# Editing a nanobody against 7-alpha-hydroxysteroid dehydrogenase

The target is 7-alpha-hydroxysteroid dehydrogenase from Klebsiella.

Target sequence: MPFSAGEIDTFDAFVSAFQGALTELGADKFDYLVNNAGNASGMGFLNATEAEFDALYRIHVKGVFFLSQKLLPLLADGGRIVNVSSGLTRIVMANRAPYAIMKSAVETLTRYMAFELGSRGITVNCVAPGAIATDFSGGVVRDNPQVAQAVANMTALGRPGLPEDIGPMIASLLSDDHRWVNAQRIEVSGGMRI

Starting nanobody, numbered sequentially along its chain: QVQLVESGGGLVQAGGSLRLSCVVSGSISFFYLIGWYRQAPGKQRELVAAIVFGRETKYVDSVKGRFTISKDNAKKTVYLQMNSLKPEDTADYFCNLLAMSSGFLNVWGQGTQVTVSS

The two are predicted to dock like this:
Amino acid sequence: MPFSAGEIDTFDAFVSAFQGALTELGADKFDYLVNNAGNASGMGFLNATEAEFDALYRIHVKGVFFLSQKLLPLLADGGRIVNVSSGLTRIVMANRAPYAIMKSAVETLTRYMAFELGSRGITVNCVAPGAIATDFSGGVVRDNPQVAQAVANMTALGRPGLPEDIGPMIASLLSDDHRWVNAQRIEVSGGMRI
Amino acid sequence: QVQLVESGGGLVQAGGSLRLSCVVSGSISFFYLIGWYRQAPGKQRELVAAIVFGRETKYVDSVKGRFTISKDNAKKTVYLQMNSLKPEDTADYFCNLLAMSSGFLNVWGQGTQVTVSS
């Protein structure tokens, strides 16, 4: 269920566990931060409940915002942050409005973080995947042939994405060769609904 | 519903090698930390090695040069290759994952026993 008063303590407990691990390893700083909150709902504008809306907000927006803030002292100068957004901020699909709104907030947050962290040499970008064959939404793209074919039909490269289309792209974006990419939304969708 | 299952423990002679496996069930695209901890009888659990944010490998001093942590994304498996084993490496070895998915995840496996005989 969504955040409660105990979930603020959960953020601090998580940060403490991470800091403790780095201390045991003799490390003070971390170079890369990737924020990926993957939970979605099948609710649209007409049928979303306030409780379901609040749950998405707490995980996708509030969670990303404050976890990044609390981890920031551990991030090295010259570090890189990638926030995972969604193609749904551009591509309208049924029963996705609350989720898409939260990911749009993350896209805006990306630009503000890039602005504020620039003096530390930290870049902040977001990656917006298209429909990917994963466990997302109960694995519907991965497991439902009719959904997979519909995604393939609306994708210029003719298939749903795979995790291996996204992970290596993010790794490349974090490399030094992309040091001047900052404050960007990069859609990785195979040309879905262009 | 993310679960970690360790395997590969056993009895080995000093100077020998052993490879531990940690299979991650569930869909985690990215993680903040996945690592190996160990707990010797009567001792506190200690971190041994970790992969931080899927990229940086880190080790405690007592195992540097002898142990290697690695991952195979296709198999959703994290390995600890342990070479030049010493009796003081005898412990229960546990895999741990720190991640954010649909919530905050701090997941432990049940462990696998390593015994290094002299």
């Amino acid at each position: 269920m969504p955040f409660s008063a105990g979930e603020i303590d959960t953020f601090d407990a998580f940060v403490s566990a991470f800091q403790g691990a780095l201390t045991e390893l003799g490390a003070d700083k971390f170079d890369y931060l990737v924020n990926n909150a993957g939970n979605a709902s099948g609710m649209g504008f007409l049928n979303a409940t306030e409780a379901e809306f609040d749950a998405l907000y707490r995980i996708h927006v509030k969670g990303v915002f404050f976890l990044s803030q609390k981890l920031l002292p551990l991030l090295a100068d010259g570090g890189r942050i990638v926030n995972v957004s969604s193609g749904l901020t551009r591509i309208v699909m049924a029963n996705r409005a609350p989720y898409a709104i939260m990911k749009s907030a993350v896209e805006t947050l990306t630009r503000y973080m890039a602005f504020e962290l620039g003096s530390r040499g930290i870049t902040v970008n977001c990656v917006a995947p298209g429909a990917i064959a994963t466990d997302f939404s109960g694995g519907v793209v991965r497991d439902n042939p009719q959904v997979a074919q519909a995604v393939a039909n609306m994708t210029a490269l003719g298939r749903p994405g795979l995790p291996e289309d996204i992970g290596p792209m993010i790794a490349s974006l974090l490399s030094d060769d992309h040091r001047w990419v900052n404050a960007q939304r990069i859609e990785v969708s195979g040309g879905m609904r262009i | 519903q993310v679960q970690l299952v360790e395997s590969g423990g056993g009895l080995v002679q000093a100077g020998g090698s052993l490879r531990l496996s940690c299979v991650v069930s569930g869909s985690i695209s990215f993680f903040y930390l996945i690592g190996w901890y160990r707990q010797a009888p009567g001792k506190q659990r200690e971190l041994v090695a970790a992969i931080v944010f899927g990229r940086e490998t880190k080790y405690v001093d007592s195992v540097k040069g002898r142990f290697t942590i690695s991952k195979d994304n296709a198999k959703k498996t994290v390995y600890l290759q342990m070479n030049s084993l010493k009796p003081e490496d005898t412990a229960d070895y546990f895999c741990n994952l720190l991640a954010m998915s649909s919530g905050f995840l701090n997941v432990w496996g049940q462990g696998t026993q390593v015994t290094v005989s002299s």

All structures and binding effects here are computed predictions, not laboratory measurements.

## The CDR3 loop

Q: Does S101D, in CDR3, make the binder stick better to the target?

A: No, it is predicted to make binding worse. The binder's Ser101 only grazes the target's Asn36 to Asn39 stretch and Ile59. With aspartate, no reliable pose emerges, so the cost of a charge here is only a guess. The starting design remains the incumbent.

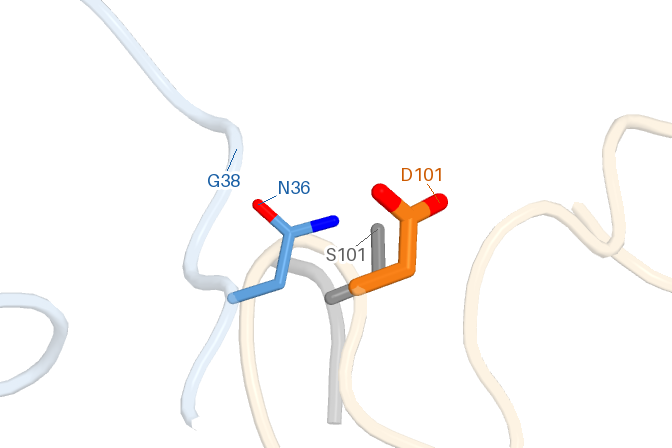
S101D near the target's Asn36 and Gly38, with the old side chain gray, the new one orange and target residues blue. Throughout, dashed lines are the polar contacts of just the one model drawn; some don't hold up in repeat predictions, and the text doesn't count them.

Q: Would the G103I mutant, also in CDR3, bind better or worse than the incumbent?

A: Far worse, by prediction. The binder's Gly103 brushes the target's Ile59, and the mutant cannot be placed with confidence. Isoleucine may need room the loop lacks, or forbid a bend that glycine allows.

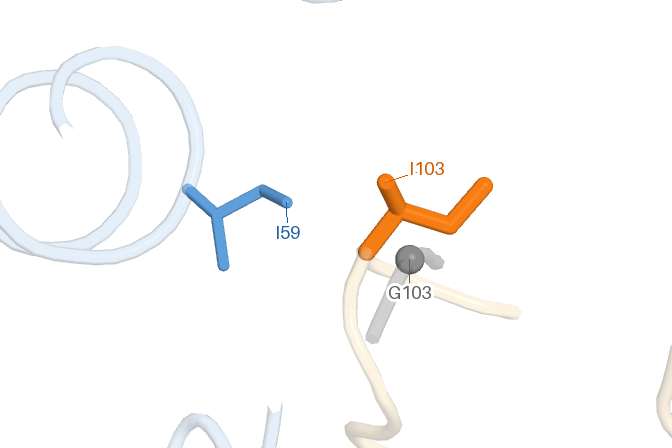
G103I beside the target's Ile59.

## Where CDR1 and CDR2 meet the target

Q: Is V52L, in CDR2, a gain or a loss for binding?

A: Seemingly a large gain, as modelled. Both side chains rest on the target's Phe18, but the binder's Glu56 now hydrogen-bonds to the backbone of the target's Asp31. The slightly larger leucine may fill the space better and help seat the loop. V52L joins the incumbent.

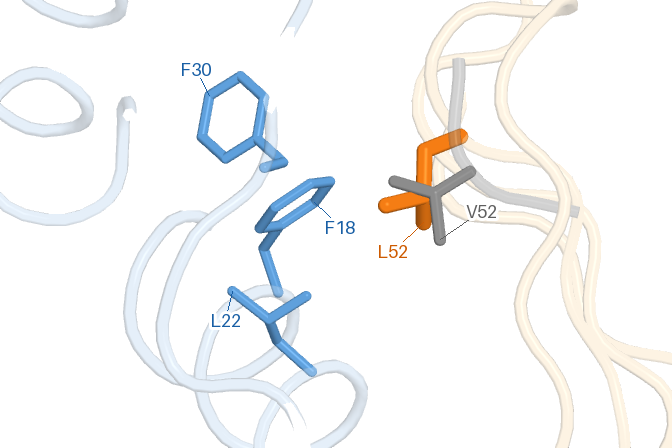
V52L with the target's Phe18, Leu22 and Phe30.

Q: Does F30R, in CDR1, make this binder stickier?

A: Yes, it is predicted to be stickier. The binder's Phe30 lies against the target's Val34 and Asn36; arginine lies against Asn36 and Ala37, where a polar tip may be more at home.

The pose also shifts. The binder's Met100 trades the target's Ile59 for Phe11, its Phe104 trades Phe11 for Ala13, and its Leu98 leaves Phe18. The benefit may therefore extend beyond local contacts. F30R is kept.

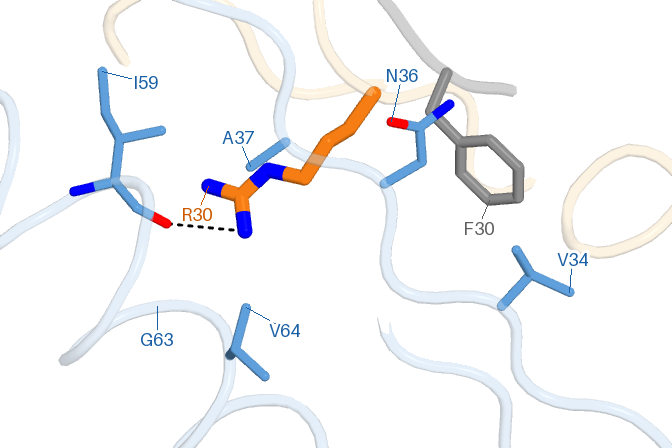
F30R near the target's Val34, Asn36 and Ala37.

Q: Does Y32F, in CDR1, help the binder hold on?

A: No, predicted binding stays roughly where it was. In this incumbent, the binder's Tyr32 has no consistent target contact. Phenylalanine packs against the target's Phe14 and Leu67, while the binder's Arg30 loses its packing on Asn36. These changes may cancel, and tyrosine stays.

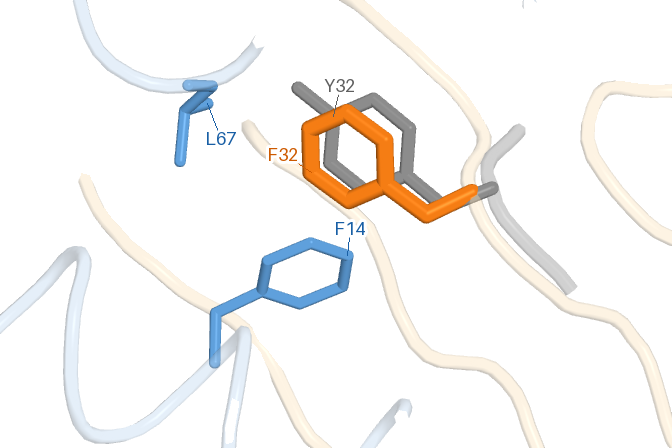
Y32F with the target's Phe14 and Leu67.

Q: Would Y32L bind better or worse than the incumbent?

A: Far worse; computed binding drops sharply. Leucine also reaches the target's Phe14 and Leu67. New hydrogen bonds even link the backbones of the binder's Ser29 and the target's Gly38, and the binder's Arg30 to the target's Asn35. These contacts do not explain the loss.

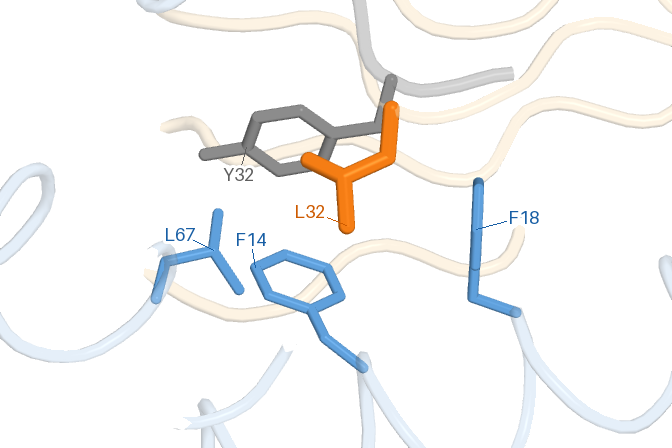
Y32L with the target's Phe14, Phe18 and Leu67.

## Around the target's Phe18 and its strand

Q: Is F53I, in CDR2, a gain or a loss?

A: The prediction is a heavy loss. The binder's Phe53 nestles among the target's Phe18, Phe30, Leu33 and Leu71, whereas isoleucine reaches only Leu33 and Val34. The binder's Glu56 also slips off the target's Phe30, and its Lys58 off Ala27. This pocket appears to need a broad ring.

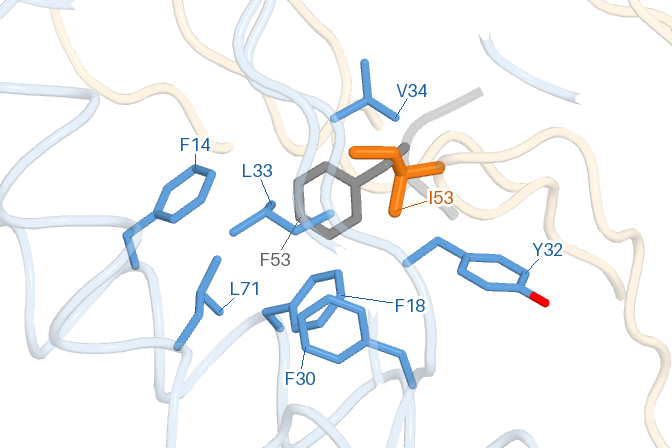
F53I among the target's Phe18, Phe30, Leu33, Val34 and Leu71.

Q: Does L52W make this binder stickier?

A: No, it is modelled as far less sticky. The binder's Leu52 sits on the target's Phe18, but tryptophan yields no trustworthy pose. If leucine fills this space, a double ring plausibly overfills it.

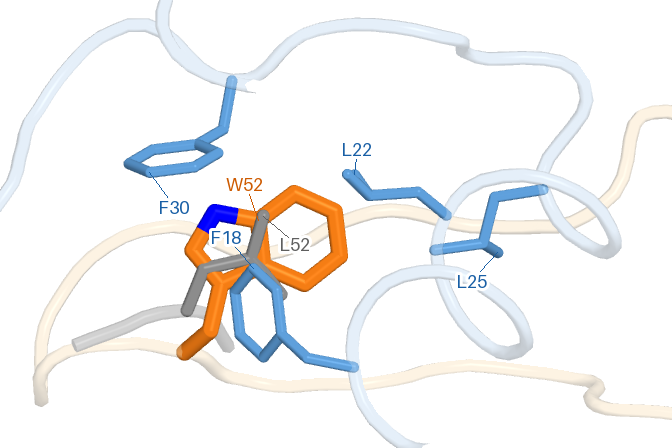
L52W with the target's Phe18, Leu22, Leu25 and Phe30.

Q: Does R55V, in CDR2, make the binder stick better?

A: Yes, it improves predicted binding. The binder's Arg55 leans on the target's Ala171 and Leu174. Valine keeps Leu174 and exchanges Ala171 for Val34 on the strand. A compact, greasy side chain probably suits these nonpolar neighbors better than a long, charged one. R55V is carried forward.

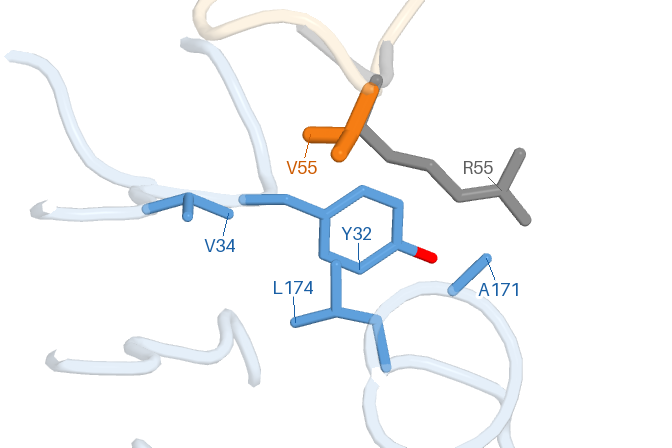
R55V with the target's Val34, Ala171 and Leu174.

Q: Would L52I bind better or worse than the incumbent?

A: Neither; the prediction is about the same. Isoleucine keeps the contact with the target's Phe18 and adds its Phe30. As the two isomers fare alike, size seems to matter more than branching here. Leucine stays.

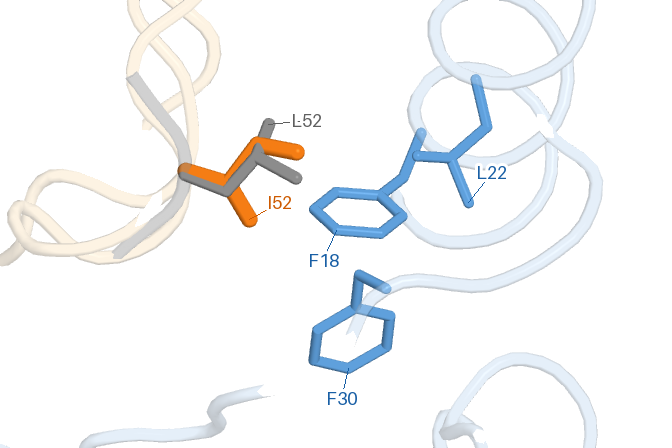
L52I with the target's Phe18, Leu22 and Phe30.

Q: Is L33R, in CDR1, a gain or a loss?

A: Seemingly a large loss, as computed. The binder's Leu33 presses on the target's Phe18, and the mutant finds no dependable pose. Arginine would likely bury a charge against an oily helix face.

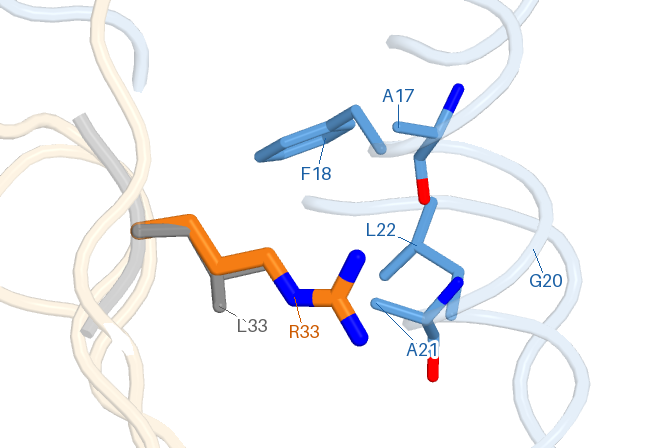
L33R laid onto the incumbent's pose, near the target's Ala17, Phe18, Ala21 and Leu22.

Q: Does F53H make this binder stickier?

A: No, it is expected to be much less sticky. Histidine retains the target's Phe30 and Leu33 and picks up Val34, but loses Phe18 and Leu71. A ring alone is apparently not enough, and this one is smaller and more polar than phenylalanine's.

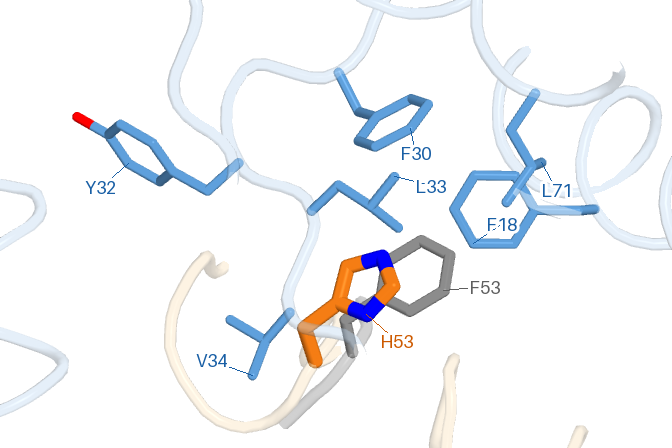
F53H among the target's Phe18, Phe30, Leu33, Val34 and Leu71.

## Across the three loops

Q: Does R30K improve the binder's grip?

A: No, modelled binding hardly moves. In the incumbent, the binder's Arg30 packs against the target's Asn36 and hydrogen-bonds to its backbone. Lysine merely skims Asn36 and Gly38, so that bond appears dispensable. Their shared length and charge may be what counts. Arginine stays.

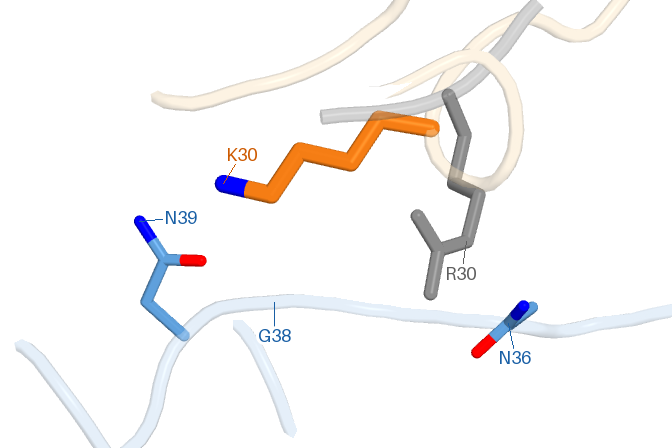
R30K near the target's Asn36, Gly38 and Asn39.

Q: With Val55 now in the binder, would Y32L bind better or worse?

A: Neither; it is predicted to be about the same. The binder's Tyr32 now packs on the target's Phe14 and Leu67. Leucine keeps only Phe14, which the binder's Met100 stops touching. The contacts do not explain why this edit was so costly before, but its effect seems to depend on the surrounding design. Tyrosine stays.

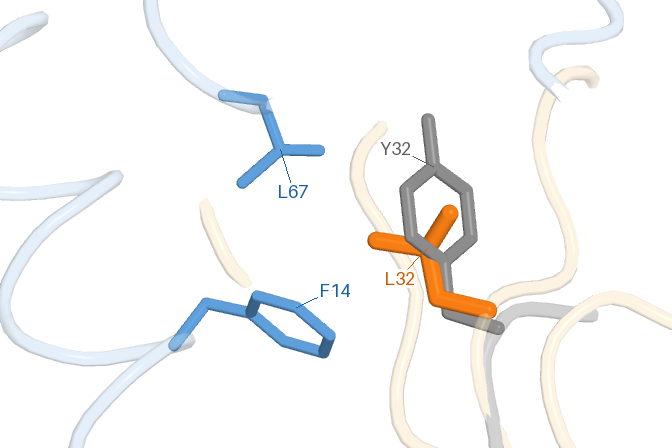
Y32L with the target's Phe14 and Leu67.

Q: Is M100I, in CDR3, a gain or a loss?

A: A wash, by prediction. The binder's Met100 covers the target's Thr10, Phe11 and Phe14. Isoleucine holds both rings and swaps Thr10 for Leu67, suggesting that either nonpolar shape will serve. Methionine stays.

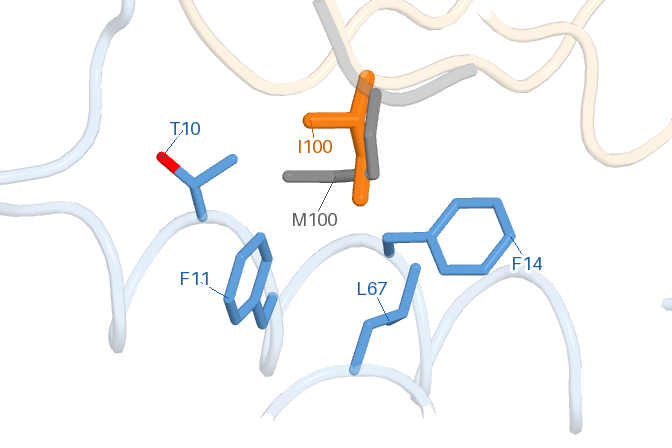
M100I with the target's Thr10, Phe11, Phe14 and Leu67.

Q: Does F53I make the current incumbent stickier?

A: No, it is again computed to be far less sticky. This time isoleucine keeps the target's Phe18, Phe30 and Leu33, but misses Leu71, and the pose shifts. The binder's Val55 loses the target's Val34, its Glu56 loses Phe30, and its Lys58 loses Leu22. Phe53 seems to hold its neighbors in place.

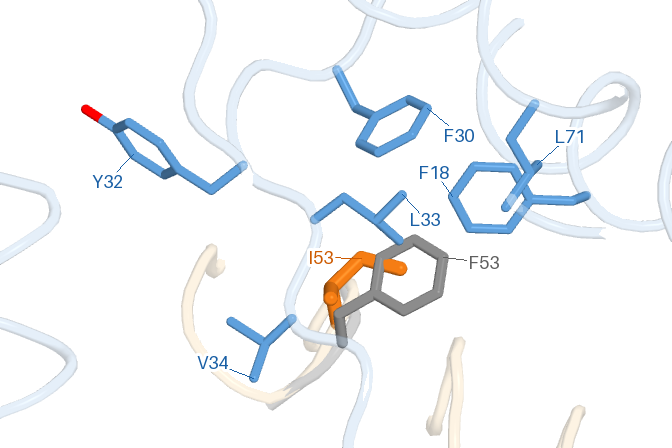
F53I among the target's Phe18, Phe30, Leu33, Val34 and Leu71.

Q: Does E56V, in CDR2, make the binder stick better?

A: No, it makes predicted binding far worse, and no convincing pose emerges. The binder's Glu56 sits near the like charge of the target's Asp31. However, it also packs along the target's Phe30, Asp31 and Tyr32, and hydrogen-bonds to the backbone of the last two. Those interactions probably outweigh any repulsion.

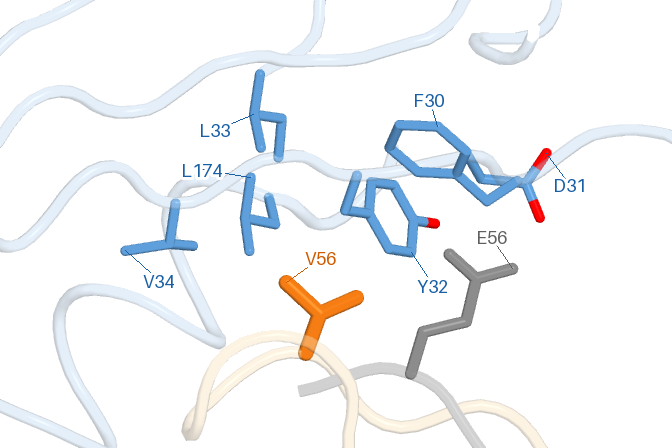
E56V beside the target's Phe30, Asp31 and Tyr32.

Q: Would S29G, in CDR1, bind better or worse than the incumbent?

A: Neither, as modelled. Serine and glycine alike make no lasting target contact. The binder's Arg30 gains a hydrogen bond to the backbone of the target's Ile59, without evident benefit. Serine stays.

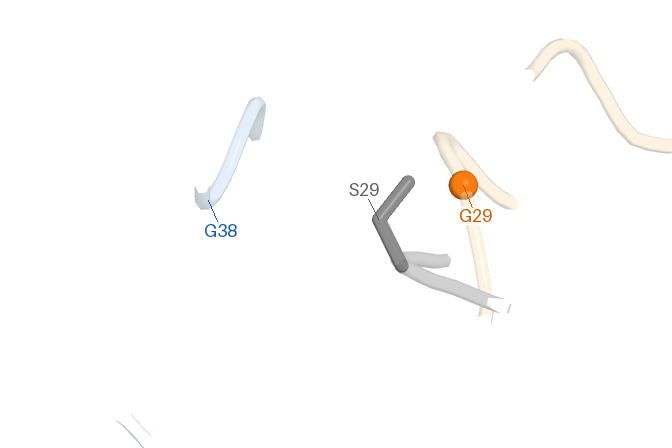
S29G near the target's Gly38.

## The whole interface

The best design carries V52L, F30R and R55V. It is predicted to bind far better than the starting nanobody, with a confidently modelled interface.

Final sequence: QVQLVESGGGLVQAGGSLRLSCVVSGSISRFYLIGWYRQAPGKQRELVAAILFGVETKYVDSVKGRFTISKDNAKKTVYLQMNSLKPEDTADYFCNLLAMSSGFLNVWGQGTQVTVSS

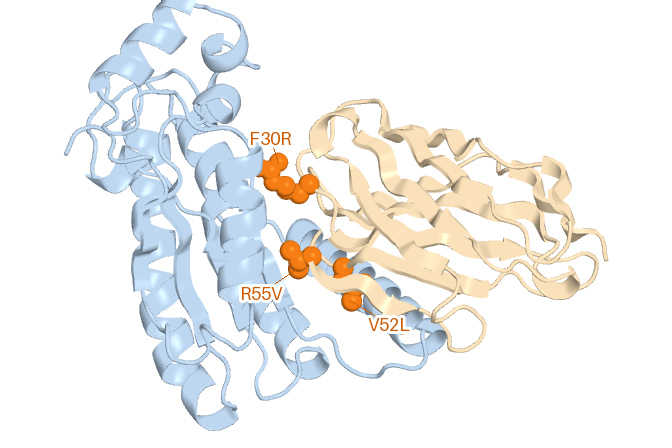
The final complex, with the target pale blue, the binder pale orange and the side chains that differ from the start as orange spheres.

The predictions favor close, nonpolar coverage of the target's helices and neighboring strand. On the binder, that means phenylalanine at 53 reaching the target's Phe18 and Leu71, leucine or isoleucine at 52, leucine at 33 and valine at 55. Methionine or isoleucine at binder position 100 covers the target's Phe11 and Phe14, and tyrosine is a safe choice at 32. The binder's Leu47, Lys58, Val60, Leu98 and Phe104 extend the contact along the helices, though none is varied here.

Among polar side chains, the predictions favor glutamate at binder position 56, bonding to the target's backbone, and arginine or lysine at 30, beside the target's Asn36. They disfavor smaller side chains at 53, tryptophan at 52, arginine at 33, valine at 56, aspartate at 101 and isoleucine in place of Gly103.